# Minibinder design against a Bowdeniella methyltransferase domain-containing protein

Target sequence: MTEPARWQRITSADPGHSTRYINRFKQLAANGFDLFGEARAADAMLARGSVVVDAGCGPGRISVELAQRSHRVVGLDIDPLFITEGRRVAAEHGVAASVGDDGALEDVPEAGQVAFKQADITQPFGLSVGADLILCAGNVITFLDAPGPAEFLRHAADALAEGGRIIIGFGLTRGYSLAQYEADLAAAGLIVQSRFATWQFEPFTDESDFVVDILARR

Starting minibinder: MKEINAFFRTLKDLEEYLKKNVKEGVEEIIEKIKELLKSLDDEKDYVEVKGYKVYAYPNGSFYIR

Backbone model:
């Protein structure tokens, strides 16, 4: 049993934190911040109608965008306010959305739809079908205290369909080192298929402070 | 009035821009950004330093104004 994620500790200490986080994203969007780079990267990897898990989906904008691109999307986040916001965002964009109520999803939604679920991604994902892609963006893995990253990677690997992949991006200066991450990948039976420095697929170098990896099972 | 209003995909690109165009105080700006990156989940995702407001985004990019 892992300790509560850092996000849970922060939101327990400050109940208004999730609402302010949601409002910051709304303001960033109004100011022209590109909210969908990760969605474009993920979409480029996929045939239409793919099963996509947005692990740590936050307020749901990437999940909704991927549903609008005709994928079957499952959005997972530990924060119940984010799950509620995801449903609102989906409705605002005309995307059918459902909300799960436990750790098991009995149905992955139809193409063009999203299922949001309050979930701890360091636990089994509970998918009824394997994922074609698991997306972990927004530095989500750096919010997990050890051994949470290793547990997440193992359960993500277990949730993949045949030929399924993971795309994950995080900053290397946020406490979760590249060395620890690579050890956790090896323990999860994952290999790095491609490594980039940005969500725009620029080359990774020794000077990079951010990594974007496409992962496959060994 | 000196306004930058520029996006950078990496911290290195931002640092190179600052060294070329701002020149003074770049090390202090970069250290403040690194502190922000380690200080996950505060109420801000930006720092104010040397008269600039520098945002660090979850996708690894930056904006300065």

All structures and binding outcomes described here were computed predictions; none was measured experimentally.

## p.Gly60Val

The edit p.Gly60Val, in the binder's fourth strand, was predicted to weaken binding. Neither the starting design nor the mutant could be placed reliably on the target, so contacts offered no explanation. The starting design remained the parent sequence.

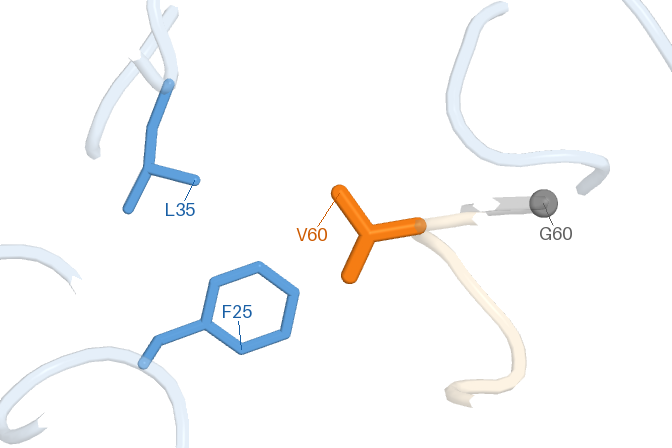
The p.Gly60Val edit near target Phe25 and Leu35, with the old binder overlaid on the new pose (old side chain gray, new orange, target residues blue). Each close-up shows one of several predicted models, with close polar atoms joined by dashes; the text counts only contacts that most of the models share.

## p.Arg9Lys + p.Asp41Tyr

Together, the loop edits p.Arg9Lys + p.Asp41Tyr left the modelled interaction essentially unchanged. One preserved a positive charge and the other traded an acid for an aromatic ring, but the binder's placement stayed uncertain. Neither was kept.

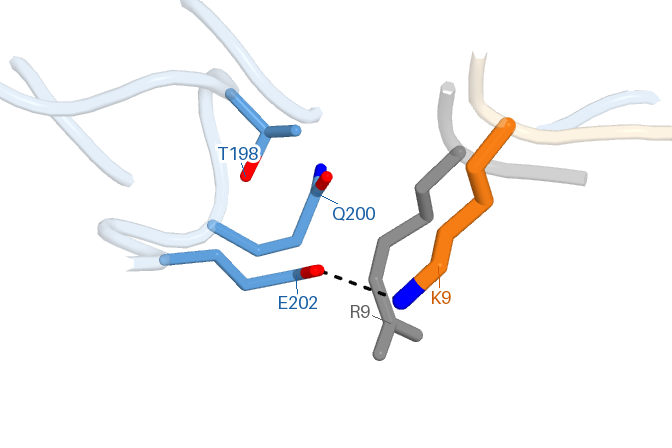
The p.Arg9Lys edit with target Thr198, Gln200 and Glu202.

## p.Arg9Glu

The modelled interaction got weaker with p.Arg9Glu, and the mutant was dropped. This edit reversed a charge in the loop, though without a dependable pose the loss could not be traced to any contact.

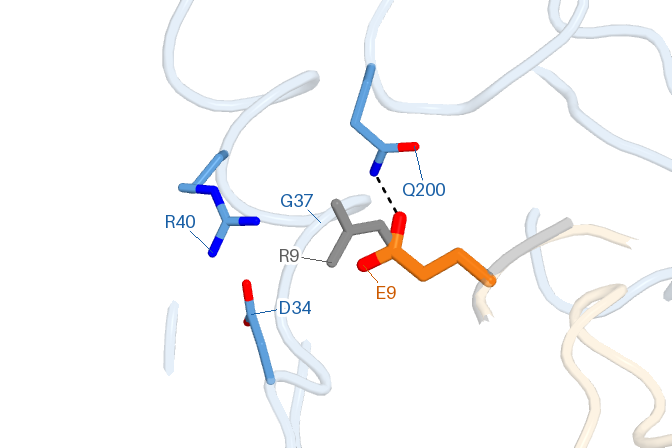
The p.Arg9Glu edit near target Asp34, Arg40 and Gln200, with the old binder overlaid on the new pose.

## p.Glu43Pro + p.Pro58Val

Adding a proline to one loop and removing one from another, p.Glu43Pro + p.Pro58Val was predicted to weaken binding. The mutant still had no well-defined position on the target, leaving the cause unknown. The parent sequence stood.

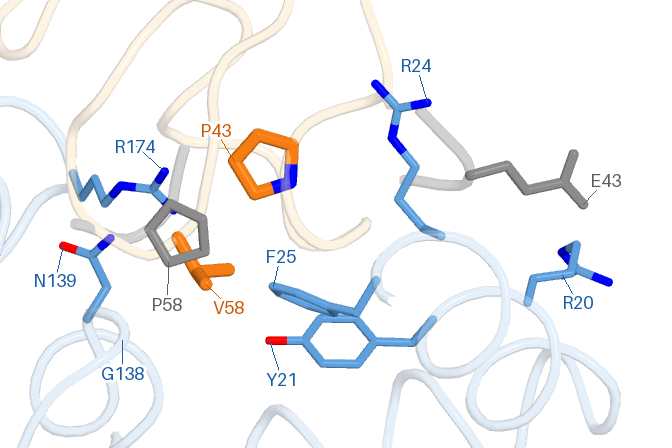
The p.Glu43Pro + p.Pro58Val edits with target Arg20, Tyr21, Arg24, Gly138 and Asn139.

## p.Pro58Asp

With p.Pro58Asp the modelled interaction got much stronger, and this mutant became the parent sequence. The binder now had a well-defined pose, with its loop residue Asp58 against target Gly138, despite the like charge of target Glu38 nearby. A small polar side chain, or release from proline's rigidity, may have let the loop fit.

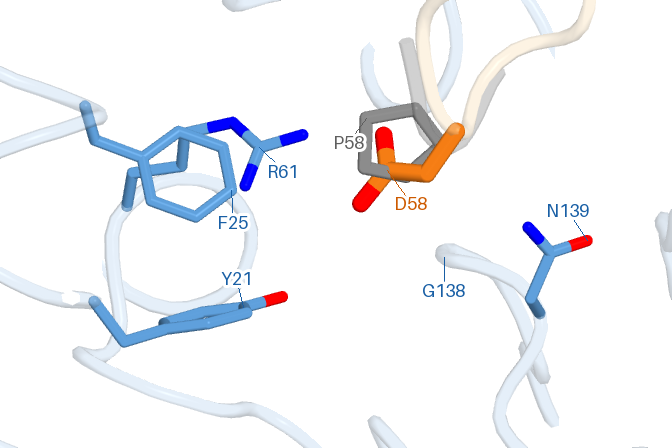
The p.Pro58Asp edit with target Tyr21, Arg61, Gly138 and Asn139.

## p.Tyr63Ile

In the fourth strand, p.Tyr63Ile was predicted to weaken binding greatly and was discarded. Binder Tyr63 had made no consistent contact with the target, yet the pose became uncertain without it. The ring may have supported the binder's own fold.

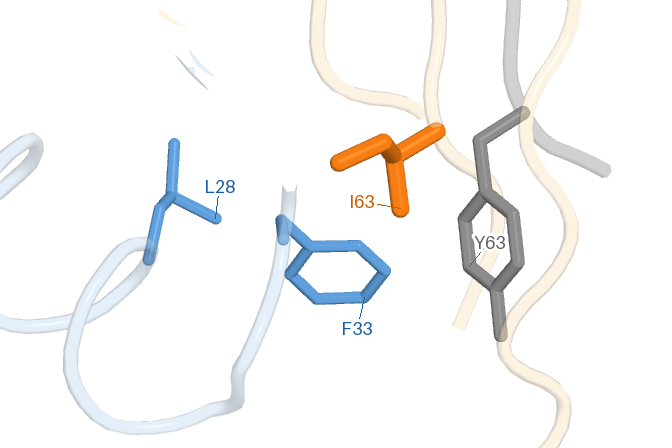
The p.Tyr63Ile edit with target Leu28 and Phe33.

## p.Leu40Met + p.Asp45Gln

The loop pair p.Leu40Met + p.Asp45Gln was predicted to strengthen binding, and both edits entered the parent sequence. Binder Met40 kept leucine's backbone hydrogen bond to target Arg6 and its packing against target Arg174, but no longer lay against Arg6. Binder Gln45 rested on target Arg24, which aspartate had only grazed. Glutamine's longer reach may have helped, although neither edit was tested alone.

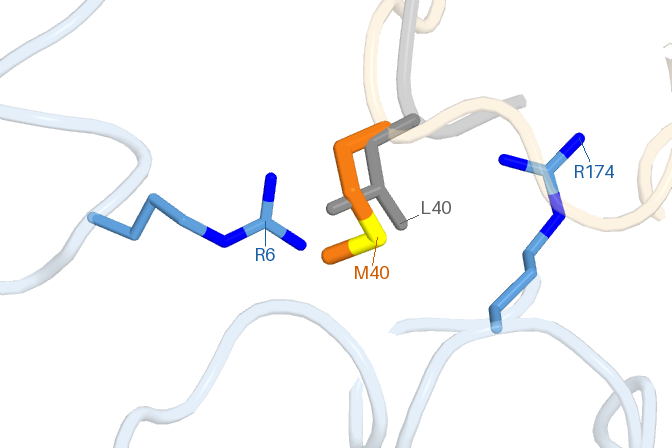
The p.Leu40Met edit with target Arg6 and Arg174.

## p.Asp58Pro

The reversion p.Asp58Pro made the modelled interaction much weaker, so aspartate stayed. In the parent sequence, Asp58 hydrogen-bonded to target Tyr21 and lay against Gly138 and Asn139. Proline still touched Gly138 and made a backbone hydrogen bond to Asn139, but lost the Tyr21 bond. Contacts from binder Ser39, Asp42 and Asn59 also disappeared, suggesting that aspartate helped seat the wider interface.

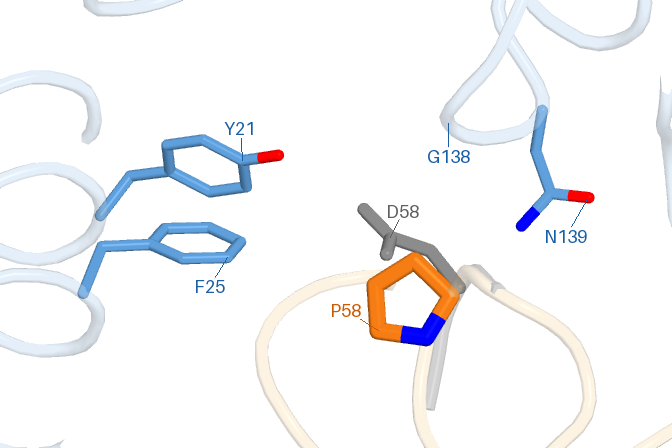
The p.Asp58Pro edit with target Tyr21, Gly138 and Asn139.

## p.Asn59Gln

Next along the loop, p.Asn59Gln was predicted to weaken binding sharply and was rejected. Binder Asn59 had rested against target Phe33, whereas the mutant could not be positioned reliably. Both side chains end in an amide, so the extra methylene was plausibly too much for this site.

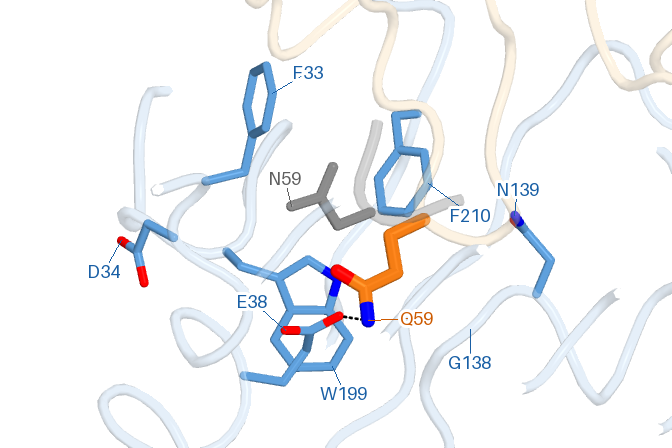
The p.Asn59Gln edit with target Phe33, Asp34, Glu38 and Trp199.

## p.Arg9Leu + p.Ser39Asp

A much weaker modelled interaction followed the loop edits p.Arg9Leu + p.Ser39Asp, and neither was retained. Binder Leu9 still touched target Gln200 but could not replace arginine's salt bridge to target Glu202. Binder Asp39 lost serine's backbone hydrogen bond to target Arg174, and its neighbours Met40, Asp42 and Glu43 also lost contacts. Either edit could have been responsible.

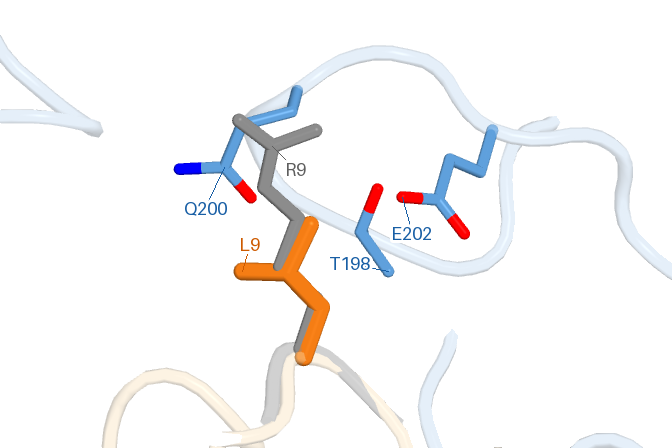
The p.Arg9Leu edit with target Thr198, Gln200 and Glu202.

## p.Asp42Pro + p.Glu43Asp

The adjacent loop edits p.Asp42Pro + p.Glu43Asp were predicted to weaken binding and were set aside. Binder Pro42 lay against target Trp7, Ile10, His17 and Phe143 and made a backbone hydrogen bond to Arg24, but gave up aspartate's His17 hydrogen bond and Arg24 salt bridge. Binder Asp43 kept the salt bridges to target Arg20 and Arg24 while losing glutamate's hydrogen bond to His17. The added nonpolar contact apparently did not repay the polar losses.

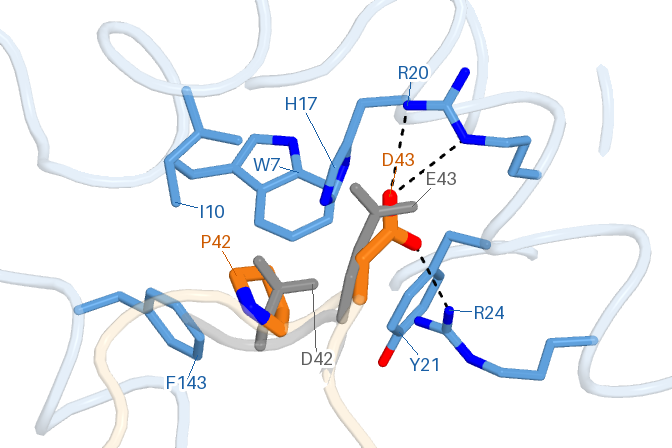
The p.Asp42Pro + p.Glu43Asp edits with target Trp7, His17, Arg20, Arg24 and Phe143.

## p.Met40Tyr + p.Tyr57Met

With p.Met40Tyr + p.Tyr57Met, the modelled interaction got far weaker, and the parent sequence stayed. Binder Tyr40 still met target Arg174 but lacked the loop's backbone hydrogen bond to Arg6. In the binder's third strand, Met57 touched target Leu28 and Phe33 as tyrosine had. Binder Lys12 also lost its salt bridge to target Glu207, and binder Ser39 its bond to Arg174, suggesting a broader shift that could not be assigned to either edit.

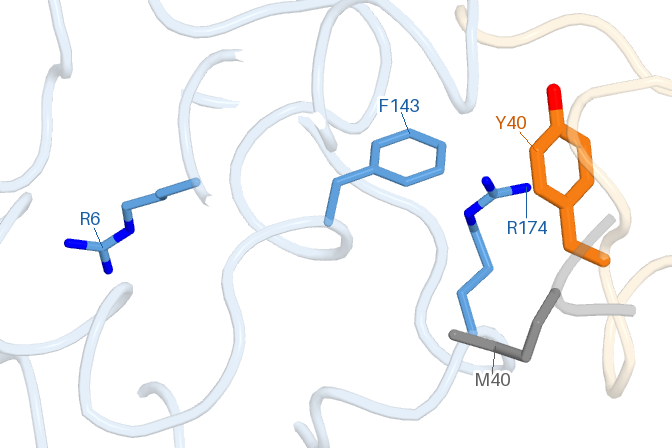
The p.Met40Tyr edit with target Arg6, Phe143 and Arg174.

## p.Leu11Arg

In the first helix, p.Leu11Arg was predicted to strengthen binding and joined the parent sequence. Leucine had only brushed target Asp209; arginine lay against it, formed a salt bridge and hydrogen-bonded to the backbone of target Glu207. Binder Asp42 also gained a backbone hydrogen bond to target Arg24. A long, positively charged side chain appeared to suit this acidic loop.

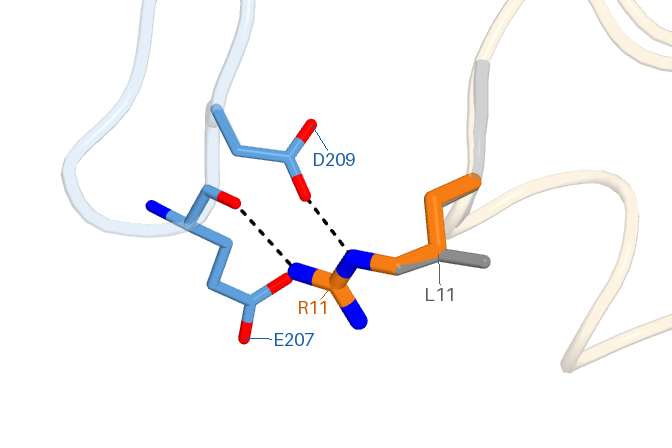
The p.Leu11Arg edit with target Glu207 and Asp209.

## p.Leu37Thr

The modelled interaction got weaker with p.Leu37Thr in the second helix, so leucine remained. The backbone hydrogen bond to target Thr173 survived, but binder Asp42 lost contact with target Phe143, and binder Glu43 its hydrogen bond to target His17. Threonine, smaller and less suited to helices, may have unsettled the following loop.

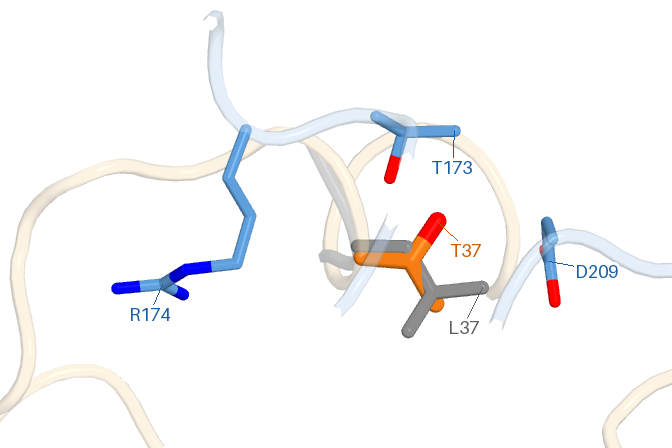
The p.Leu37Thr edit with target Thr173, Arg174 and Asp209.

## p.Tyr63Ile in the Arg11 background

Repeated on the updated parent sequence, p.Tyr63Ile was again predicted to weaken binding greatly and was dropped. This time isoleucine reached target Phe33, and binder Glu43 gained packing against target Arg20. However, hydrogen bonds from binder Arg11, Ser39 and Asp42 were lost, consistent with an indirect, structural role for tyrosine.

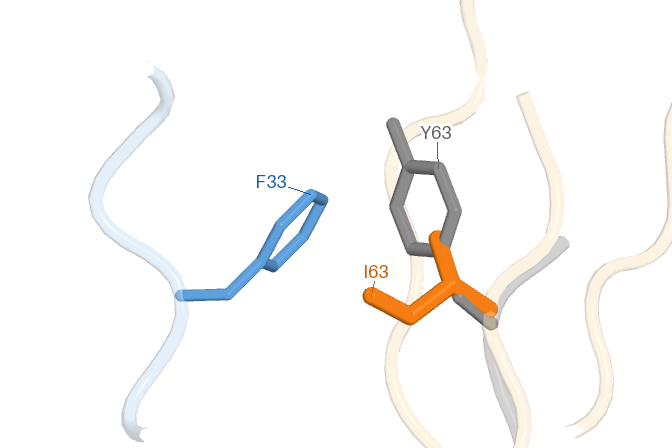
The p.Tyr63Ile edit with target Phe33.

## p.Arg65Lys

At the binder's C terminus, p.Arg65Lys made no appreciable difference to predicted binding and was not adopted. Neither residue engaged the target consistently, and the charge was conserved.

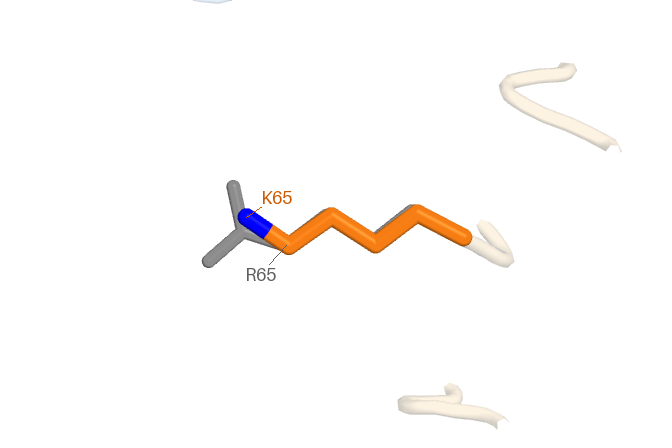
The p.Arg65Lys edit, with no target residue near enough to draw.

## p.Leu11Arg + p.Leu40Met + p.Asp45Gln + p.Pro58Asp

The best design carried these four edits. Its modelled interaction was much stronger than the starting design's, and its interface was predicted with confidence.

Final sequence: MKEINAFFRTRKDLEEYLKKNVKEGVEEIIEKIKELLKSMDDEKQYVEVKGYKVYAYDNGSFYIR

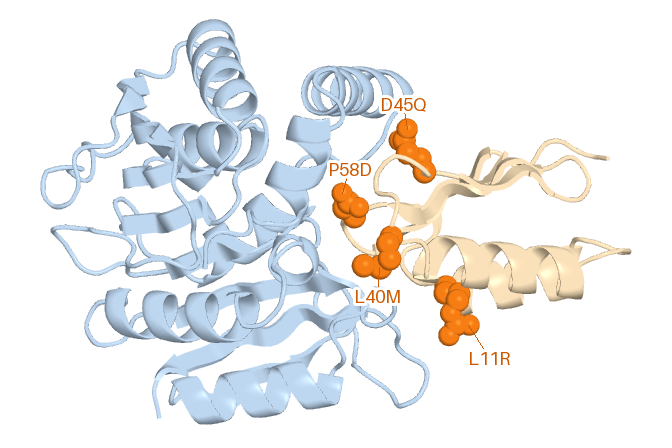
The final complex, with the target pale blue, the binder pale orange and side chains differing from the start as orange spheres.

## What the predictions favored

The clearest preference was for aspartate over proline at binder position 58, beside target Gly138 and Asn139. Nearby, binder Phe7, Tyr57 and Asn59 covered target Phe33, with the shorter amide preferred at 59.

The target's acidic loops favored positive partners: binder Arg11 paired with Asp209, binder Lys12 with Glu207 and binder Arg9 with Glu202. The evidence was most direct for Arg11.

Opposite target His17, Arg20 and Arg24, the predictions favored the binder acids Asp42 and Glu43. Binder Leu37, Ser39 and Met40 supplied backbone hydrogen bonds to target Thr173, Arg174 and Arg6, respectively. The flexible Met40 and polar Gln45 were supported as a pair.

The predictions argued against binder Glu9, Thr37, Gln59 and Val60, and against the pairs Leu9 with Asp39, Pro42 with Asp43, Pro43 with Val58, and Tyr40 with Met57. They also strongly favored the binder's aromatic Tyr63 over isoleucine, even though it made no lasting contact with the target.